Mutating an antibody Fv against a DUF2188 protein

The target is a bacterial DUF2188 domain-containing protein: MTSPKAHIVQREDGEWVSIIEGNQRASVKVKTQREAYIIQRERFNKASGGEILIHGRDGKIREKNTISPMKDKYPPKG

The starting Fv, with VH and VL each numbered sequentially: VH: EVQLQQSGAEVVRSGASVKLSCTASGFTLTGYAVHWVKQRPEKGLEWIGWIFQDGSTTYVPKFQGKATMTADTSSNTAYLQLSSLTSEDTAVYYCNAKDLQSPDERQYWGQGTLVTVSA VL: DIVMTQSQKFMSTSVGDRVSITCKASQNINNYLAWYQQKPGQSPKLMIYSASTRYTGVPDRFTGSGSGTDFTLTISNMQSEDLADYFCQQYHSTPLTFGAGTKLELK

The predicted pose of the binder on its target:
């Protein structure tokens, strides 16, 4: 199984979303790229990890970041 | 004017391979995920997988080894190769480009390519 | 895999009727459900996405409803051009899956 990939894209209405590769559903709907990235990074940290691909406004991939899972010794924050 | 044009119908021998094409005109595939869908009259629609312009792919497990998706950004074209053809591969194959940036789910479908596998 | 079940393969109808086509998912898909129309010899056409949102250009006589596992496409005041196959598709989880379709036919 390949690691899951998430695409961070800015939609034409100006909002930033995260789309898991293969299923086309947009989740995380926020005003900034940074917010979208942080939310998706935390999701991967809490799961099996994955790769985040960040798109520019022209639709091209500008950055790829590999995210490792979070270790058990850090309890969840409130 | 905006369209996905698929390559023409194919009649191919069992055991051979075929490569289908899907070319965008009036827009670029930049920012689109290209999905491939198989349709047989009595079996309905089956999703094969998704390819993005950087070459990244997701396949349904039953199509791994059977189907190979590629993309060529310089020619604005996505490809589907089917290998080791059997009668079960006789079907119409559609490409479906879905815009990752559209909040309104903008998408385009090719007209379909009939592949007929002969003995 | 998430199985999408359309229990009626065929439905007989008349121009002007109200028609409801059902689709059931084998597990919760929230609202990640699309409806497609397909006429003979043509590619599928997106009608509804997000369970209830009409795609651009789709007449308002087409209404999508439901969430979770039970979904309905309703055509009010059915027109002759609405005679087609209708498929639901989930896009909640990979692999993306389609219902087997419901074909509307004239009585």
């Amino acid at each position: 199984m390949t690691s899951p990939k998430a695409h961070i894209v800015q939609r034409e209405d100006g909002e930033w979303v995260s789309i898991i590769e293969g299923n086309q559903r947009a989740s995380v709907k926020v005003k900034t790229q940074r917010e979208a990235y942080i939310i998706q990074r935390e999701r991967f940290n809490k799961a099996s990890g994955g790769e985040i691909l960040i798109h520019g406004r022209d639709g091209k991939i500008r950055e790829k970041n590999t995210i490792s899972p979070m270790k058990d010794k850090y309890p969840p924050k409130g | 004017e905006v369209q996905l044009q698929q390559s023409g119908a194919e009649v191919v021998r069992s055991g051979a391979s075929v490569k289908l094409s899907c070319t965008a005109s009036g827009f670029t595939l930049t920012g689109y995920a290209v999905h491939w869908v198989k349709q047989r009259p009595e079996k309905g629609l089956e999703w094969i997988g998704w390819i993005f312009q950087d070459g990244s792919t997701t396949y349904v497990p039953k199509f791994q080894g059977k189907a190979t998706m590629t993309a060529d950004t310089s020619s604005n074209t996505a490809y589907l190769q089917l290998s080791s053809l059997t009668s079960e591969d006789t079907a119409v194959y559609y490409c479906n480009a879905k815009d990752l940036q559209s909040p309104d789910e903008r998408q385009y479908w090719g007209q379909g390519t009939l592949v007929t596998v002969s003995a | 895999d998430i199985v999408m079940t359309q229990s009626q393969k065929f439905m007989s109808t008349s121009v002007g009727d109200r028609v409801s086509i059902t689709c059931k998912a084998s597990q919760n898909i929230n609202n990640y459900l699309a409806w497609y129309q397909q006429k003979p010899g043509q590619s599928p056409k997106l009608m509804i996405y997000s369970a209830s949102t009409r795609y651009t250009g789709v007449p308002d006589r087409f209404t999508g409803s439901g969430s979770g596992t039970d979904f309905t496409l309703t055509i009010s005041n059915m027109q002759s051009e609405d005679l087609a196959d209708y498929f639901c598709q989930q896009y909640h989880s990979t692999p993306l899956t389609f219902g087997a379709g419901t074909k509307l036919e004239l009585k």

All structures and binding effects described here are inferred by computation, not observed in experiments.

1. What happens when VH F52->V in CDR-H2 is paired with VL Y91->R in CDR-L3? The design is predicted to bind more weakly, so the starting Fv remains the parent sequence. VH F52 lies against target H7, H55 and I61, and VL Y91 against target R25. The mutant cannot be placed reliably. Valine may be too small, or arginine may repel R25, but the two effects cannot be separated.

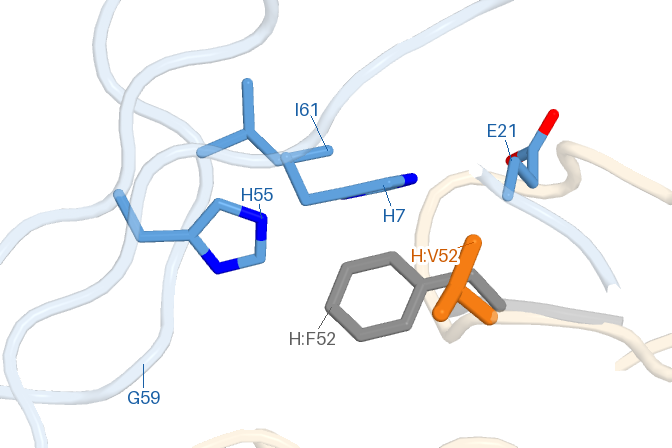
VH F52->V overlaid on the parent pose near target H7, H55 and I61, with the old side chain gray, the new one orange and target residues blue. Throughout, dashed lines are the polar contacts of just the one model drawn; the description keeps to bonds found in a majority of the models.

2. How does VH L100->F in CDR-H3 fare? It gives a poorer predicted binder and is dropped. The leucine rests on target I19, whereas the phenylalanine design has no dependable bound structure. Crowding by the larger, rigid ring is only a possible explanation.

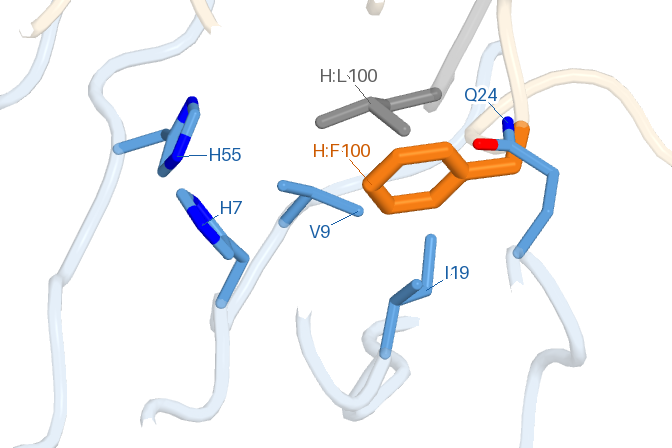
VH L100->F overlaid on the parent pose near target V9, I19 and Q24.

3. What does VH Q101->R do in CDR-H3? This design is predicted to bind more tightly and becomes the parent sequence. Glutamine's hydrogen bonds to the backbone of target Q10 and R57 give way to packing against target V9, while the main-chain bond with target E12 survives. Arginine's long aliphatic stem may suit the nonpolar valine.

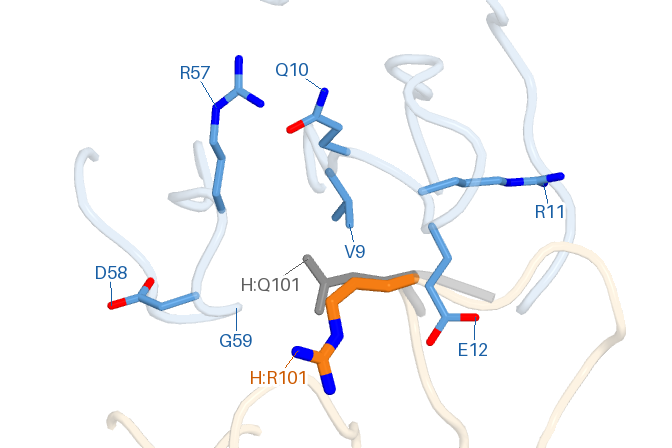
VH Q101->R with target V9, Q10, E12 and R57.

4. How do VH F52->Y and, in CDR-L3, VL H92->Y act together? They make a better predicted binder, and both are kept. VH Y52 retains contact with target H55 and I61, reaches target H7, and hydrogen-bonds to H55 and the target G59 backbone. VL Y92 leans on target R25, and its backbone bond shifts there from target N23. Other contacts rearrange at VH T57 and L100. The hydroxyl at VH 52 plausibly anchors its ring, though either mutation could supply the gain.

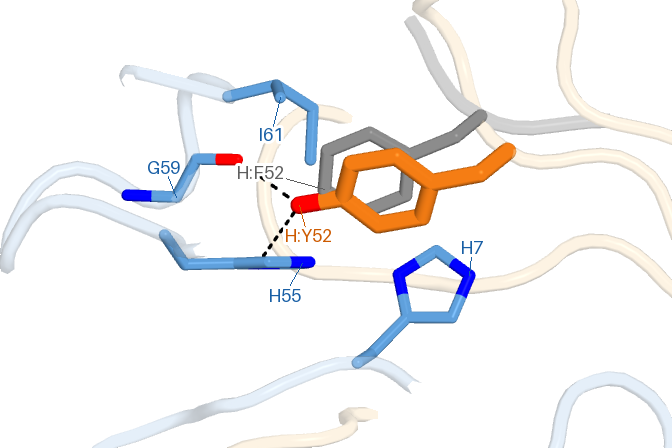
VH F52->Y with target H7, H55, G59 and I61.

5. What follows from VH S56->D in CDR-H2? Predicted binding weakens, so serine stays. Serine only grazes the target, while aspartate forms salt bridges with target K5 and K64 and touches target L53. However, it also sits near the acidic target E51, and among several shifts elsewhere, VH W47 and VL T94 lose contact with target G22. Repulsion and the cost of stripping water from a charge may outweigh the bridges.

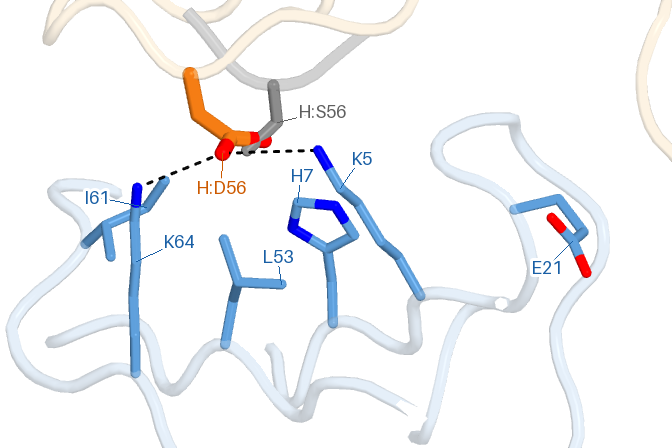
VH S56->D with target K5, E21, L53 and K64.

6. What is the effect of VH Y52->N with VL Y92->F? The design is predicted to bind far more weakly and is discarded. VH N52 touches and hydrogen-bonds to target H7 but gives up tyrosine's contacts with target H55, G59 and I61. VL F92 still lies along target R25. This points toward the lost VH ring, although the pairing leaves the cause unproven.

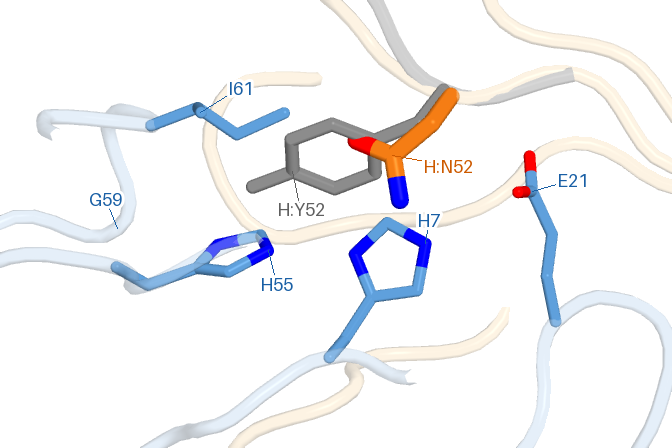
VH Y52->N with target H7, H55, G59 and I61.

7. How does VH R106->Y in CDR-H3 compare with the parent sequence? It is a much poorer predicted binder, so arginine is retained. VH R106 forms a salt bridge with target E12, and tyrosine finds no lasting contact to replace it. The positive charge may also offset the acidic VH D99, which lies near the same glutamate.

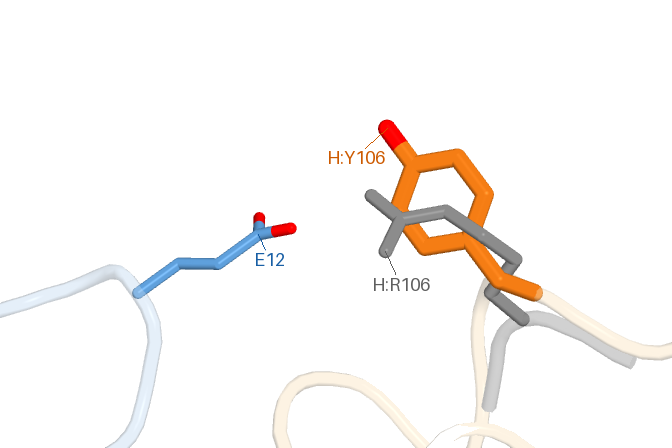
VH R106->Y with target E12.

8. What comes of VH Q53->Y in CDR-H2? The design is predicted to bind more tightly, and the mutation joins the parent sequence. Glutamine has no consistent partner, but tyrosine settles against target K60 and I61 and hydrogen-bonds to the I61 backbone. Its ring probably covers the nonpolar parts of these loop residues, extending the interface.

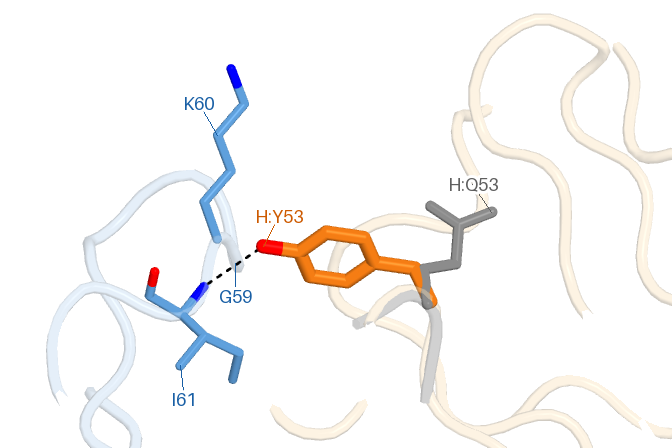
VH Q53->Y with target G59, K60 and I61.

9. What happens with VH D54->N and VH T57->A, both in CDR-H2? The result is a better predicted binder, and both carry forward. VH N54 stays against target I61 but gives up the salt bridge with target K64. VH A57 makes a backbone hydrogen bond to target E21, which threonine only brushes. Nearby, VH W50, S56 and T58 gain contacts with target I19, K5 and G22, respectively. The loop may seat better as a whole, but neither mutation can be credited alone.

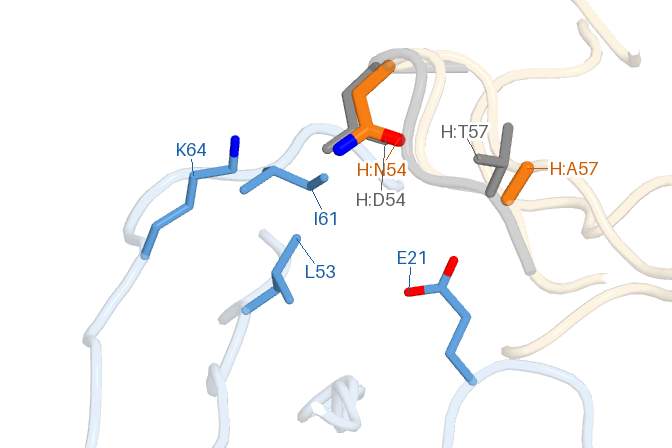
VH D54->N and VH T57->A with target E21, L53, I61 and K64.

10. How does the Fv respond to VL N30->G in CDR-L1? Predicted binding is about the same, and the parent sequence stands. Neither residue keeps in contact with the target, so removing the side chain apparently costs the interface little.

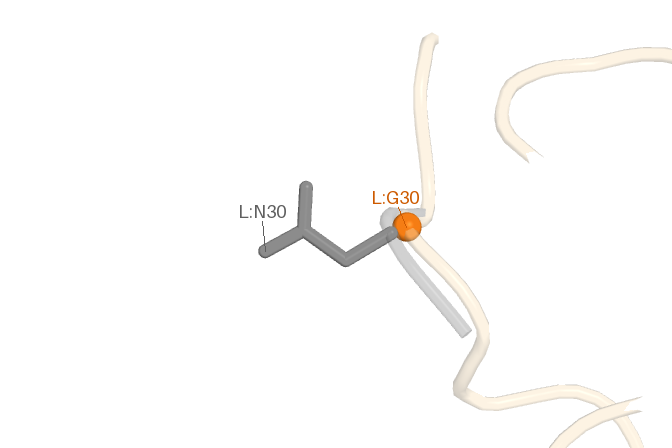
VL N30->G, with no target residue close enough to be drawn.

11. What about VH L29->F in CDR-H1 with VH P103->T in CDR-H3? The design is a comparable predicted binder and is not adopted. Neither residue at VH 29 engages the target steadily, and threonine meets target D13 as proline does. VH D104 comes near the like-charged target E12, with no evident net penalty.

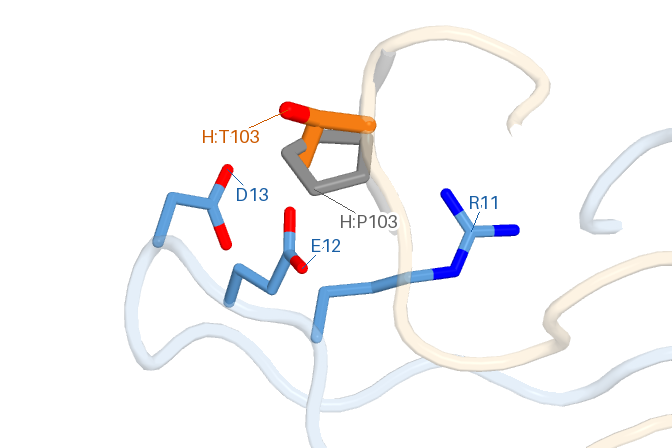
VH P103->T with target R11, E12 and D13.

12. Where does VH G31->H in CDR-H1 lead? The design is predicted to bind much more weakly, so glycine stays. Both residues merely skim target G59, which does not explain the drop. Elsewhere, VH T30, W50 and Y53 lose their packing with target K60, I19 and I61, respectively, although VH R101 gains a bond to the target Q10 backbone. Glycine's small size or backbone freedom may let the surrounding loops fit.

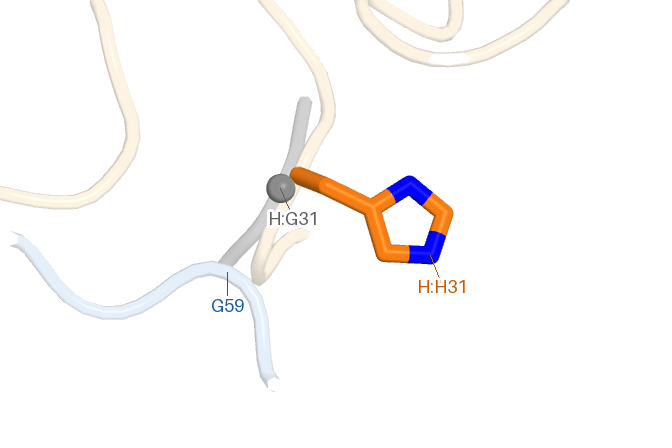
VH G31->H with target G59.

13. What does VH Y52->L do on its own? It yields a poorer predicted binder, and the parent sequence is kept. Leucine reaches only target H7, losing the packing with target H55 and I61 and the hydrogen bonds to H55 and the target G59 backbone. Hydrophobicity alone seems insufficient at a site that accommodates a flat ring with a polar tip.

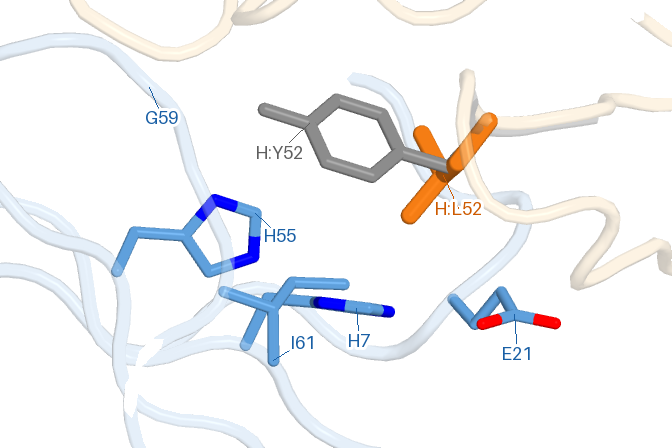
VH Y52->L with target H7, H55, G59 and I61.

14. How does VH Y52->F fare alongside VL T94->S in CDR-L3? The design is predicted to bind more weakly, and neither mutation is kept. Phenylalanine preserves the ring contacts but lacks the hydroxyl to bond with target H55 and G59. VL S94 trades threonine's packing against target G22 and N23 for a backbone bond to N23, while VL Y92 loses its own bond to that residue. The missing hydroxyl is consistent with design 4, but the VL mutation may contribute.

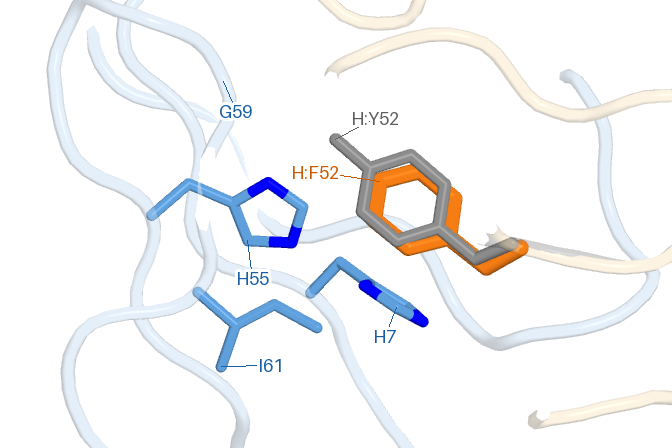
VH Y52->F with target H7, H55, G59 and I61.

15. What results from VH A57->L in CDR-H2? Predicted binding is essentially unchanged, so alanine remains. Leucine keeps the backbone bond to target E21 and adds one to target K5. Meanwhile, VH S56 loses its bond to K5, and VH W50 parts from target I19 and N23. These changes may cancel out.

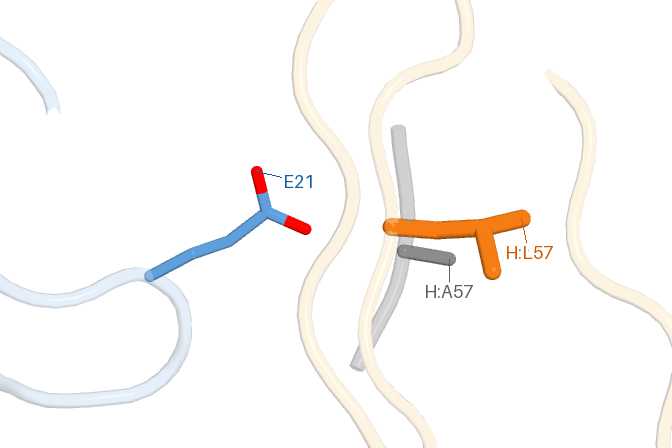
VH A57->L with target E21.

16. How do VH D104->S in CDR-H3 and VL T94->L combine? The design is predicted to bind about as tightly as the parent sequence, which stays in place. Neither residue at VH 104 has a stable target partner, and VL L94 covers target G22 and N23 as threonine does. That position appears to have room for a larger nonpolar group.

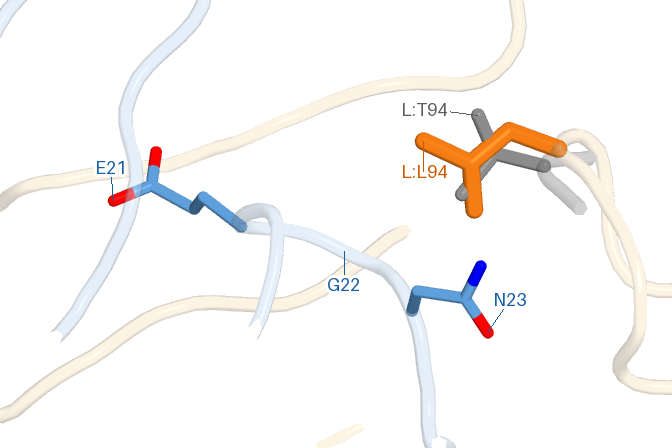
VL T94->L with target E21, G22 and N23.

The best overall is design 9, a far better predicted binder than the starting Fv, with a confidently modelled interface. It carries VH F52->Y, Q53->Y, D54->N, T57->A and Q101->R, plus VL H92->Y: VH: EVQLQQSGAEVVRSGASVKLSCTASGFTLTGYAVHWVKQRPEKGLEWIGWIYYNGSATYVPKFQGKATMTADTSSNTAYLQLSSLTSEDTAVYYCNAKDLRSPDERQYWGQGTLVTVSA VL: DIVMTQSQKFMSTSVGDRVSITCKASQNINNYLAWYQQKPGQSPKLMIYSASTRYTGVPDRFTGSGSGTDFTLTISNMQSEDLADYFCQQYYSTPLTFGAGTKLELK

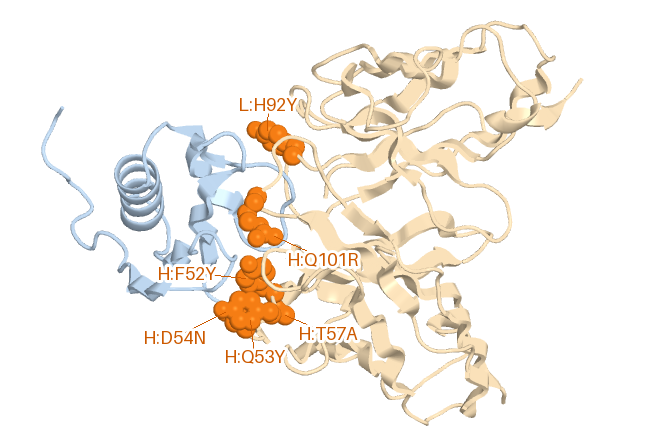
The whole final complex, with the target pale blue, the binder pale orange and side chains that differ from the start as orange spheres.

Against this target, the predictions favor an aromatic CDR-H2. VH W50 spans target H7, I19 and E21 to N23. Tyrosine at VH 52 combines packing against target H7, H55 and I61 with hydrogen bonding, and tyrosine at VH 53 extends the contact to target K60. VH N54 and A57 are favored as a pair.

In CDR-H3, they favor leucine at VH 100 against target V9 and I19, arginine at VH 101 along V9, and arginine at VH 106 opposite target E12. The rings of VL Y32, Y91 and Y92 gather around target R25, and VL 94 appears to accept threonine or leucine against target G22 and N23.

The predictions argue against replacing the tyrosine at VH 52 with a smaller residue, removing the charge at VH 106, or placing histidine at VH 31 or phenylalanine at VH 100. They also disfavor aspartate at VH 56, where new salt bridges come with a nearby like charge.